Designing a minibinder against an outer membrane efflux protein

A helical surface that mixes aromatic and aliphatic side chains with charged ones poses a problem of balance: a partner must cover the nonpolar groups without stranding the charges away from water. The site considered here, on the outer membrane efflux protein of Anaerovirgula multivorans, is such a surface.

The target sequence is: MSITILIYPSVEISVRKAYMDMIDAYESVVMLEQTERQLQKAYDVTRVKYENGLGTNIELLEIVNQLKEIKLNKSKAQLGYNLANKQFEISYGVGLSSTP

The starting binder, 79 residues long, is: MSKKELKKEFKKIEKKAKKLIKKLEKSGFSREEIIAELYYAAKAKYGKIVEESDDEEEVENAVILFALINKFLQEEKEQ

In silico complex, binder last:
Amino acid sequence: MSITILIYPSVEISVRKAYMDMIDAYESVVMLEQTERQLQKAYDVTRVKYENGLGTNIELLEIVNQLKEIKLNKSKAQLGYNLANKQFEISYGVGLSSTP
Amino acid sequence: MSKKELKKEFKKIEKKAKKLIKKLEKSGFSREEIIAELYYAAKAKYGKIVEESDDEEEVENAVILFALINKFLQEEKEQ
């Protein structure tokens, strides 16, 4: 048994895993964008209701908090997607372009 | 394929994709819809190679091209 055998399977899995990670990251961003749009619409409706005396500020604050969480999660997902693409580009673009 | 040939192939794809994006926008599709469709087309094409090919070089080249296409699509989405 040699270290070469252990290293070789890890490199091969890494390439296929990198592909799957890029897919997962992108589709997470898309899902969070859809959720954000839905919450933004809910915020807009709730805000109009509140401004016209038909709702509570507690309802509005709940949606604002949810929007903050979704925007943060979307930013994290976008960063993860950009890093996955950049990491892959460095690993194999480095082999294609200028740095090993 | 060599590294130089992969970059050349990507540039051909990039040119075709830019033309297609403009054409579809004129037909009434949103940029977001177009980018999503291009993403899933690339996923289908290169995902088949990644899942089915026994040729490690072919798989690596497919993943490299897919990664370049993803980067391009994200840039086009953000403008």
């Amino acid at each position: 048994m040699s270290i070469t055998i252990l290293i070789y399977p890890s490199v091969e899995i890494s390439v296929r895993k990198a592909y799957m990670d890029m897919i997962d990251a992108y589709e997470s961003v898309v899902m969070l964008e859809q959720t954000e749009r839905q919450l933004q619409k809910a915020y807009d409706v709730t805000r109009v209701k509140y401004e016209n005396g038909l709702g509570t500020n507690i309802e509005l604050l709940e949606i604002v908090n949810q929007l903050k969480e979704i925007k943060l999660n979307k930013s994290k997902a976008q960063l993860g997607y950009n890093l996955a693409n950049k990491q892959f580009e460095i690993s194999y673009g480095v082999g294609l372009s200028s740095t090993p | 394929m060599s590294k130089k040939e992969l970059k050349k192939e990507f540039k051909k794809i990039e040119k075709k994709a830019k033309k297609l994006i403009k054409k579809l926008e004129k037909s009434g599709f949103s940029r977001e819809e177009i980018i999503a469709e291009l993403y899933y087309a690339a996923k289908a094409k290169y995902g088949k190679i990644v899942e089915e090919s026994d040729d490690e070089e072919e798989v690596e080249n497919a993943v490299i091209l897919f990664a370049l296409i993803n980067k391009f699509l994200q840039e086009e989405k953000e403008q």

All structures and outcomes below are computed predictions about the interface, and none has been checked by experiment.

1. The first candidate carries V59I, in the binder's third helix, where valine rests against target R16. The predicted outcome for binding is a decline. No reliable bound arrangement emerges, so the contacts offer no explanation, although the extra carbon may crowd this spot. The starting design remains the running best.

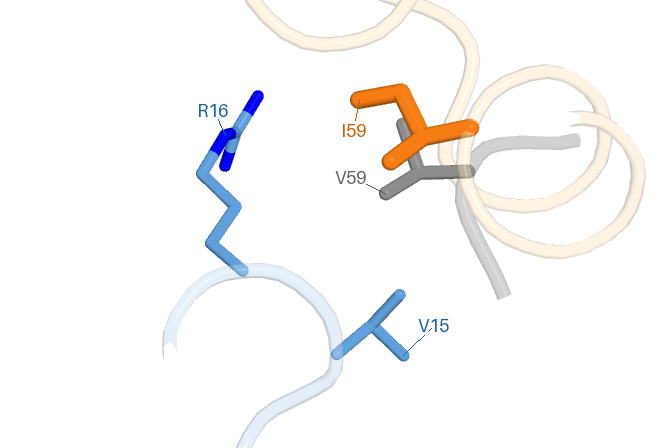
V59I is shown near target V15 and R16, with the old side chain gray, the new one orange and the target's residues blue. In every panel, a dashed line is a polar contact in that particular model; the text counts only contacts that most of the models share.

2. Q74M replaces a third-helix glutamine that hydrogen bonds to target Q78 and lies against target Y81. In this binder, the swap greatly boosts predicted binding. Methionine gives up the hydrogen bond but touches target Y26, V29 and Y81, and binder L73 also meets target Y26. A flexible, nonpolar chain probably suits this aromatic patch better than an amide does. Q74M is carried forward.

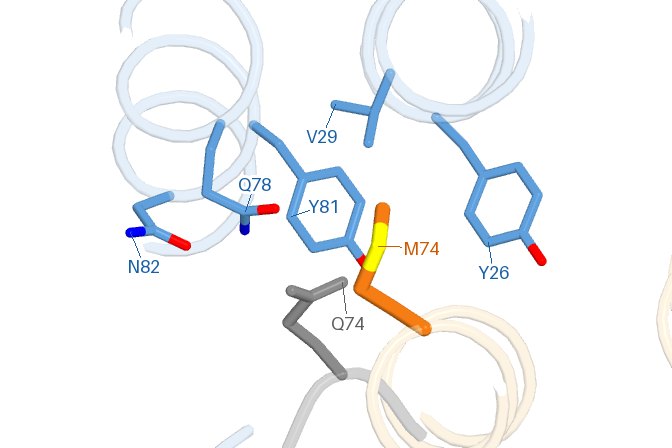
Q74M is shown with target Y26, V29, Q78, Y81 and N82.

3. E33D/V63M changes a second-helix glutamate with no lasting target contact and a third-helix valine that touches target V15, Y19 and F88. Predicted affinity for this variant goes up. M63 keeps the same partners, perhaps filling the space among them more fully, while D33 finds none. Binder K71 gains a salt bridge to target E89, and binder K43 and G47 lose backbone hydrogen bonds to target Y19. Neither swap can be credited alone, and both enter the running best.

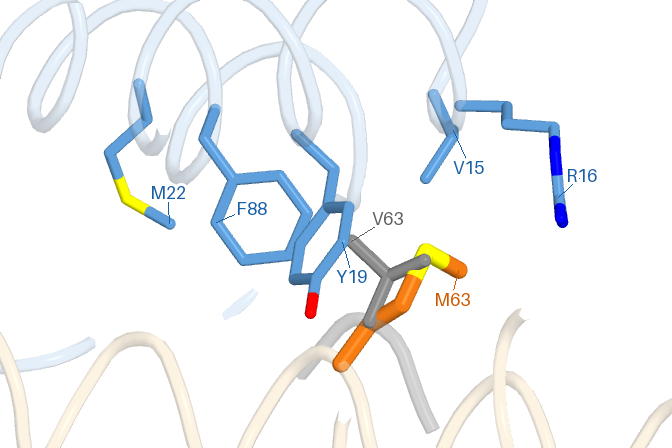
V63M is shown with target V15, R16, Y19, M22 and F88.

4. Y39F/F66L/M74Q alters both interface helices. Binder Y39 touches target Y26 and hydrogen bonds to target E27, F66 covers target Y19 and I23, and M74 meets target Y26, V29 and Y81. From what the model says, the combination likely diminishes binding. F39 and L66 keep their neighbors, though the hydroxyl's hydrogen bond is gone, and Q74 trades target V29 for a hydrogen bond to target Q78. Reduced nonpolar coverage is a possible cause. The swaps are dropped.

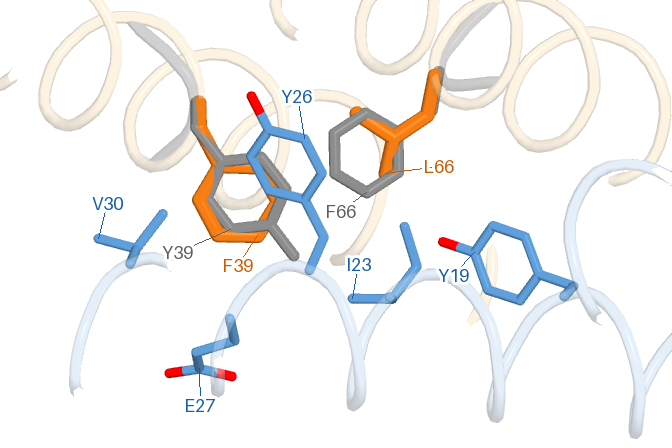
Y39F and F66L are shown near target Y19, I23, Y26 and E27, with the old binder laid onto the new pose.

5. Y39L/F66H replaces the binder ring lying on target Y26 and E27 and the one lying on target Y19 and I23. The predicted outcome for binding is a steep decline, and the binder can no longer be placed with confidence. Leucine lacks a flat aromatic face and histidine is more polar than phenylalanine, so either could weaken the packing. The running best stands.

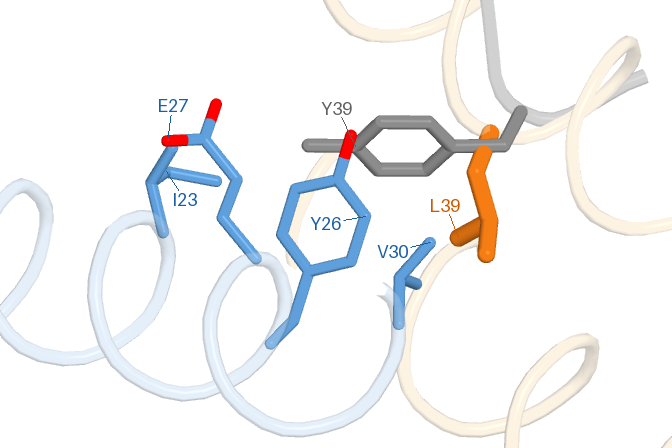
Y39L is shown with target I23, Y26, E27 and V30.

6. M74Q, now alone, removes the methionine that meets target Y26, V29 and Y81. In this binder, the swap sharply reduces predicted binding and leaves no trustworthy complex. This agrees with candidate 2 and suggests that the patch prefers a nonpolar partner. Candidate 4 contains the same swap yet suffers less, so its other changes may partly compensate. M74 stays.

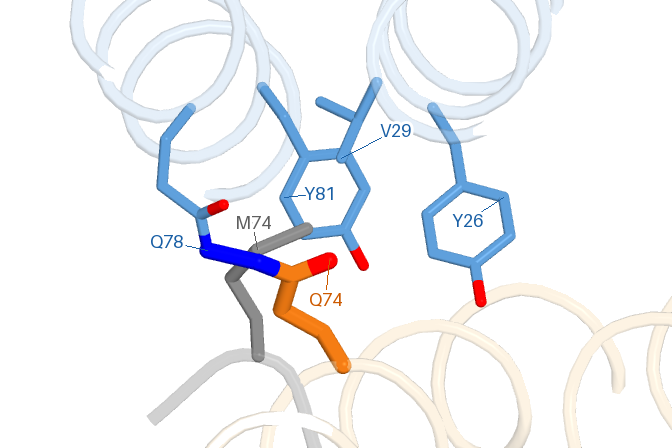
M74Q is shown with target Y26, V29, Q78 and Y81.

7. K11A trims a lysine in the binder's first helix that has no persistent contact with the target. Predicted affinity stays about the same. Alanine likewise has no partner, so the position probably contributes little to the interface. The running best keeps K11.

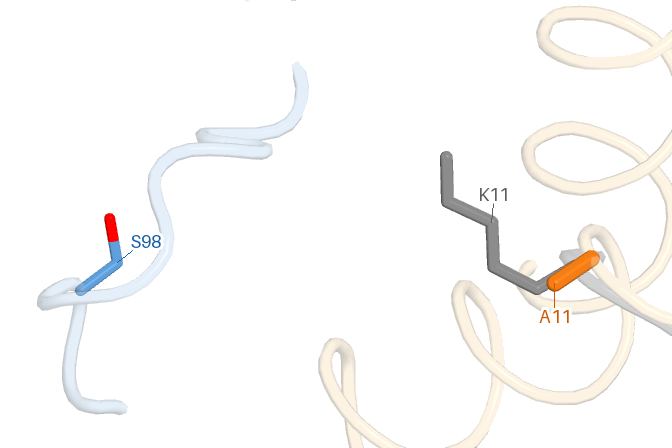
K11A is shown with target S98.

8. L68G removes a third-helix side chain that leans on L96, in a target loop. From what the model says, this likely has little effect on binding. Glycine loses that contact, and binder E56 comes near the like charge of target E12. The leucine contact seems dispensable, but the swap is not adopted.

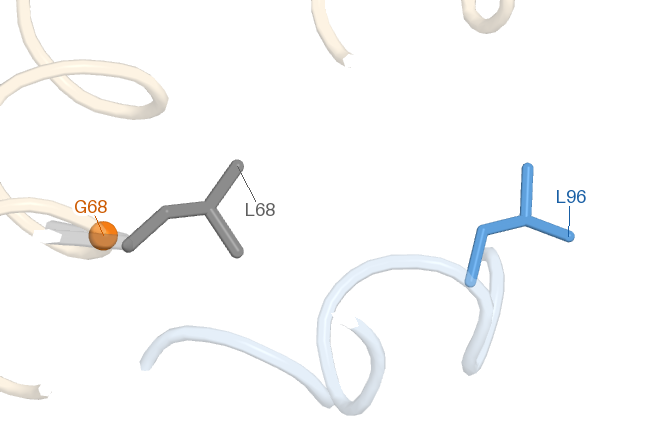
L68G is shown with target L96.

9. In Y39F/E56D/N70V, the outgoing tyrosine touches target Y26 and hydrogen bonds to target E27, the glutamate has no regular partner, and the asparagine touches target Y26. The predicted outcome for binding is an improvement. F39 spans target I23, Y26 and E27, and binder Y40 takes over hydrogen bonding to target E27. V70 meets target Y26 and Y81, D56 reaches target L6 despite nearby target E12, and M74 loses target V29. Broader nonpolar packing may explain the gain, though no swap is isolated. This becomes the running best.

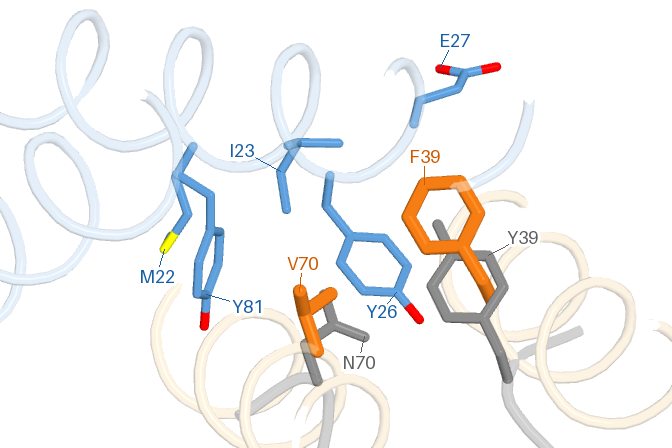
Y39F and N70V are shown with target M22, I23, Y26, E27 and Y81.

10. M1T/F66W changes the binder's first residue, which makes a backbone hydrogen bond to target S2, and the ring covering target Y19 and I23. In this binder, the pair greatly reduces predicted binding, and no dependable pose remains. Tryptophan may be too bulky for the space, though a role for M1T cannot be excluded. Neither is kept.

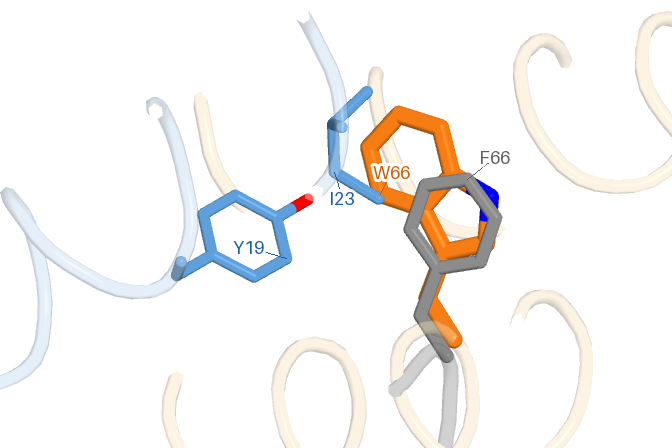
F66W is shown with target Y19 and I23.

11. E57F/K77E acts on both ends of the third helix. Binder E57 only grazes target S2 and T4, while K77 touches target Y26 and forms a salt bridge with target E33. Predicted affinity is essentially unchanged. F57 settles against target S2, I3 and T4, whereas E77 faces the like charge of target E33. New packing may offset repulsion, or both positions may matter little. The running best is retained.

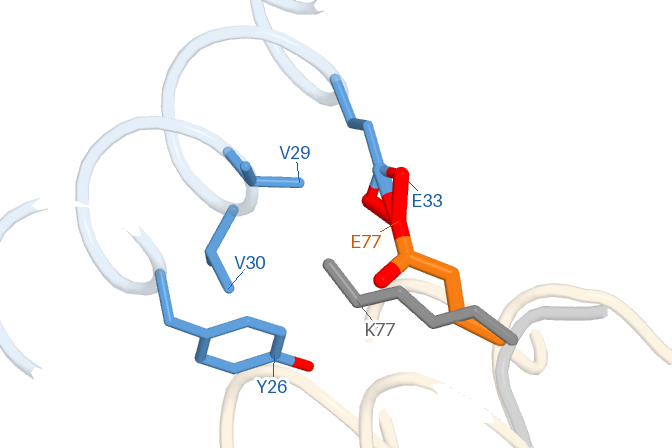
K77E is shown with target Y26, V29, V30 and E33.

12. F39Q/V50I alters the second helix, where F39 covers target I23, Y26 and E27, and V50 touches target Y19 and makes a backbone hydrogen bond to target R16. From what the model says, the pair likely diminishes binding severely. The binder shifts: Q39 hydrogen bonds to target Y26 but loses its other neighbors, and I50 keeps only target Y19. Binder D33 and Y40 also part from target R37 and E27, respectively. Loss of the ring is a plausible cause, as in candidate 5, but V50I may contribute. Both are discarded.

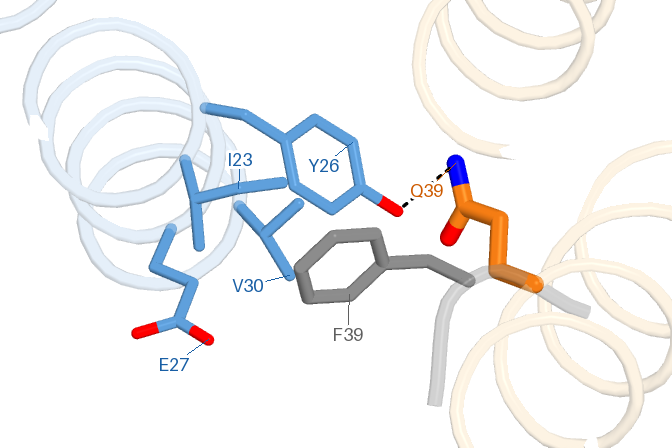
F39Q is shown with target I23, Y26, E27 and V30.

13. The next candidate is E32Y/E60L/L73Y. Binder E32 and L73 merely brush target R37 and Y26, respectively, while E60 hydrogen bonds to target T4 and the backbone of target I5 and lies against target L6 and Y92. The predicted outcome for binding is a decline. L60 retains only target L6, Y32 meets target E33, and Y73 remains marginal. The lost contacts at position 60 could be responsible, as could either new tyrosine. None is carried forward.

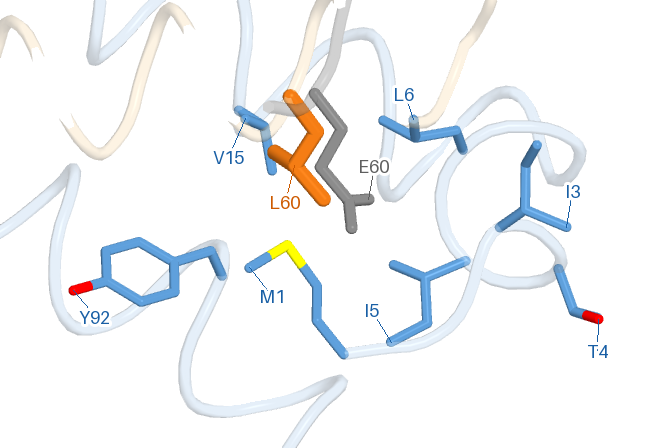
E60L is shown with target residues including T4, I5, L6 and Y92.

14. K3N/K43P/A67P touches all three helices. Binder K3 skims target Y92 and L96, K43 pairs with target E27, and A67 nestles against target M22 and F88. In this binder, the swaps drastically reduce predicted binding, leaving no credible placement. Proline cannot donate a backbone hydrogen bond, so it probably distorts one or both interface helices. The running best stands.

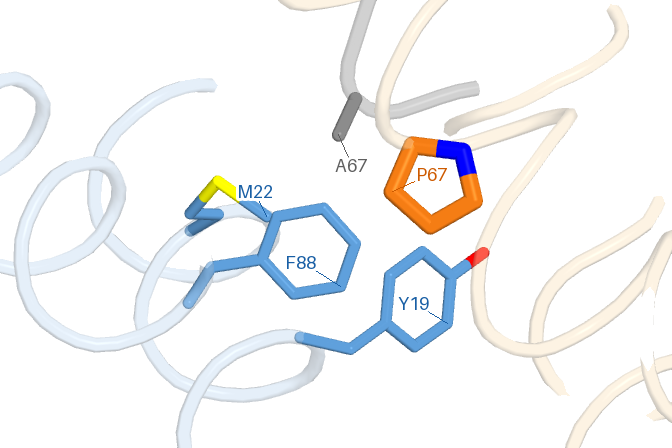
A67P is shown with target Y19, M22 and F88.

15. E60K reverses the charge of the binder glutamate that hydrogen bonds to target T4 and I5 and touches target L6 and Y92. Predicted affinity stays about level. Lysine keeps only the contact with target Y92. The hydrogen bonds therefore appear dispensable, and their loss alone is unlikely to explain candidate 13. The running best keeps E60.

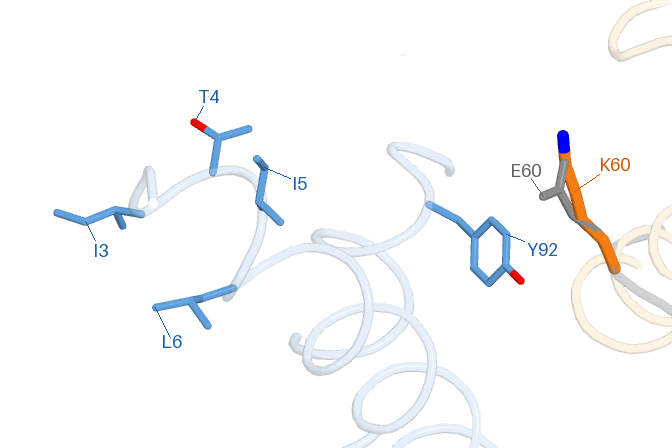
E60K is shown with target I3, T4, I5, L6 and Y92.

16. I64V shortens a third-helix side chain lying against target F88 and Y92. From what the model says, the swap likely leaves binding much as it is. Valine holds target Y92 but loses target F88, while binder L73 gains target Y26. Binder M63 and A67 also cover target F88, which may explain the tolerance. I64 is retained.

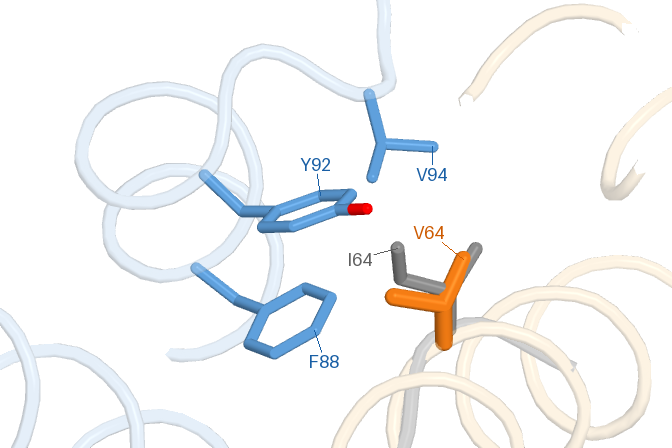
I64V is shown with target F88, Y92 and V94.

The best design overall is candidate 9, which carries E33D/Y39F/E56D/V63M/N70V/Q74M relative to the start. Its interface is modelled with confidence, and its predicted binding is far better than that of the starting design.

Its sequence is: MSKKELKKEFKKIEKKAKKLIKKLEKSGFSREDIIAELFYAAKAKYGKIVEESDDDEEVENAMILFALIVKFLMEEKEQ

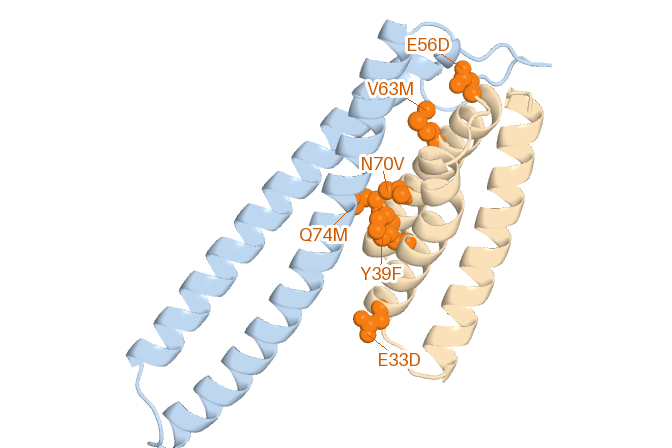
The final complex is shown with the target pale blue, the binder pale orange and the side chains that differ from the start as orange spheres.

For this target, the predictions favor a nonpolar stripe along the binder's third helix. The clearest preference is for methionine over glutamine at position 74, against target Y26 and Y81. Binder V70 shares that patch, A67 fits against target M22 and F88, and M63 spans target L6, V15, Y19 and F88. Phenylalanine is favored at binder position 39, over target I23, Y26 and E27, and at position 66, over target Y19 and I23. Apart from position 74, these preferences rest on combined swaps and are less certain.

Around this core, binder D33, K43, K71 and K77 form salt bridges with target R37, E27, E89 and E33, respectively, though none is shown to be essential. Binder positions 11, 60, 64 and 68 each tolerate the single swap tested. The predictions argue against isoleucine at 59 and glutamine at 74 and, more tentatively, against losing the ring at 39, placing a smaller, more polar or bulkier residue at 66, or putting proline in the interface helices.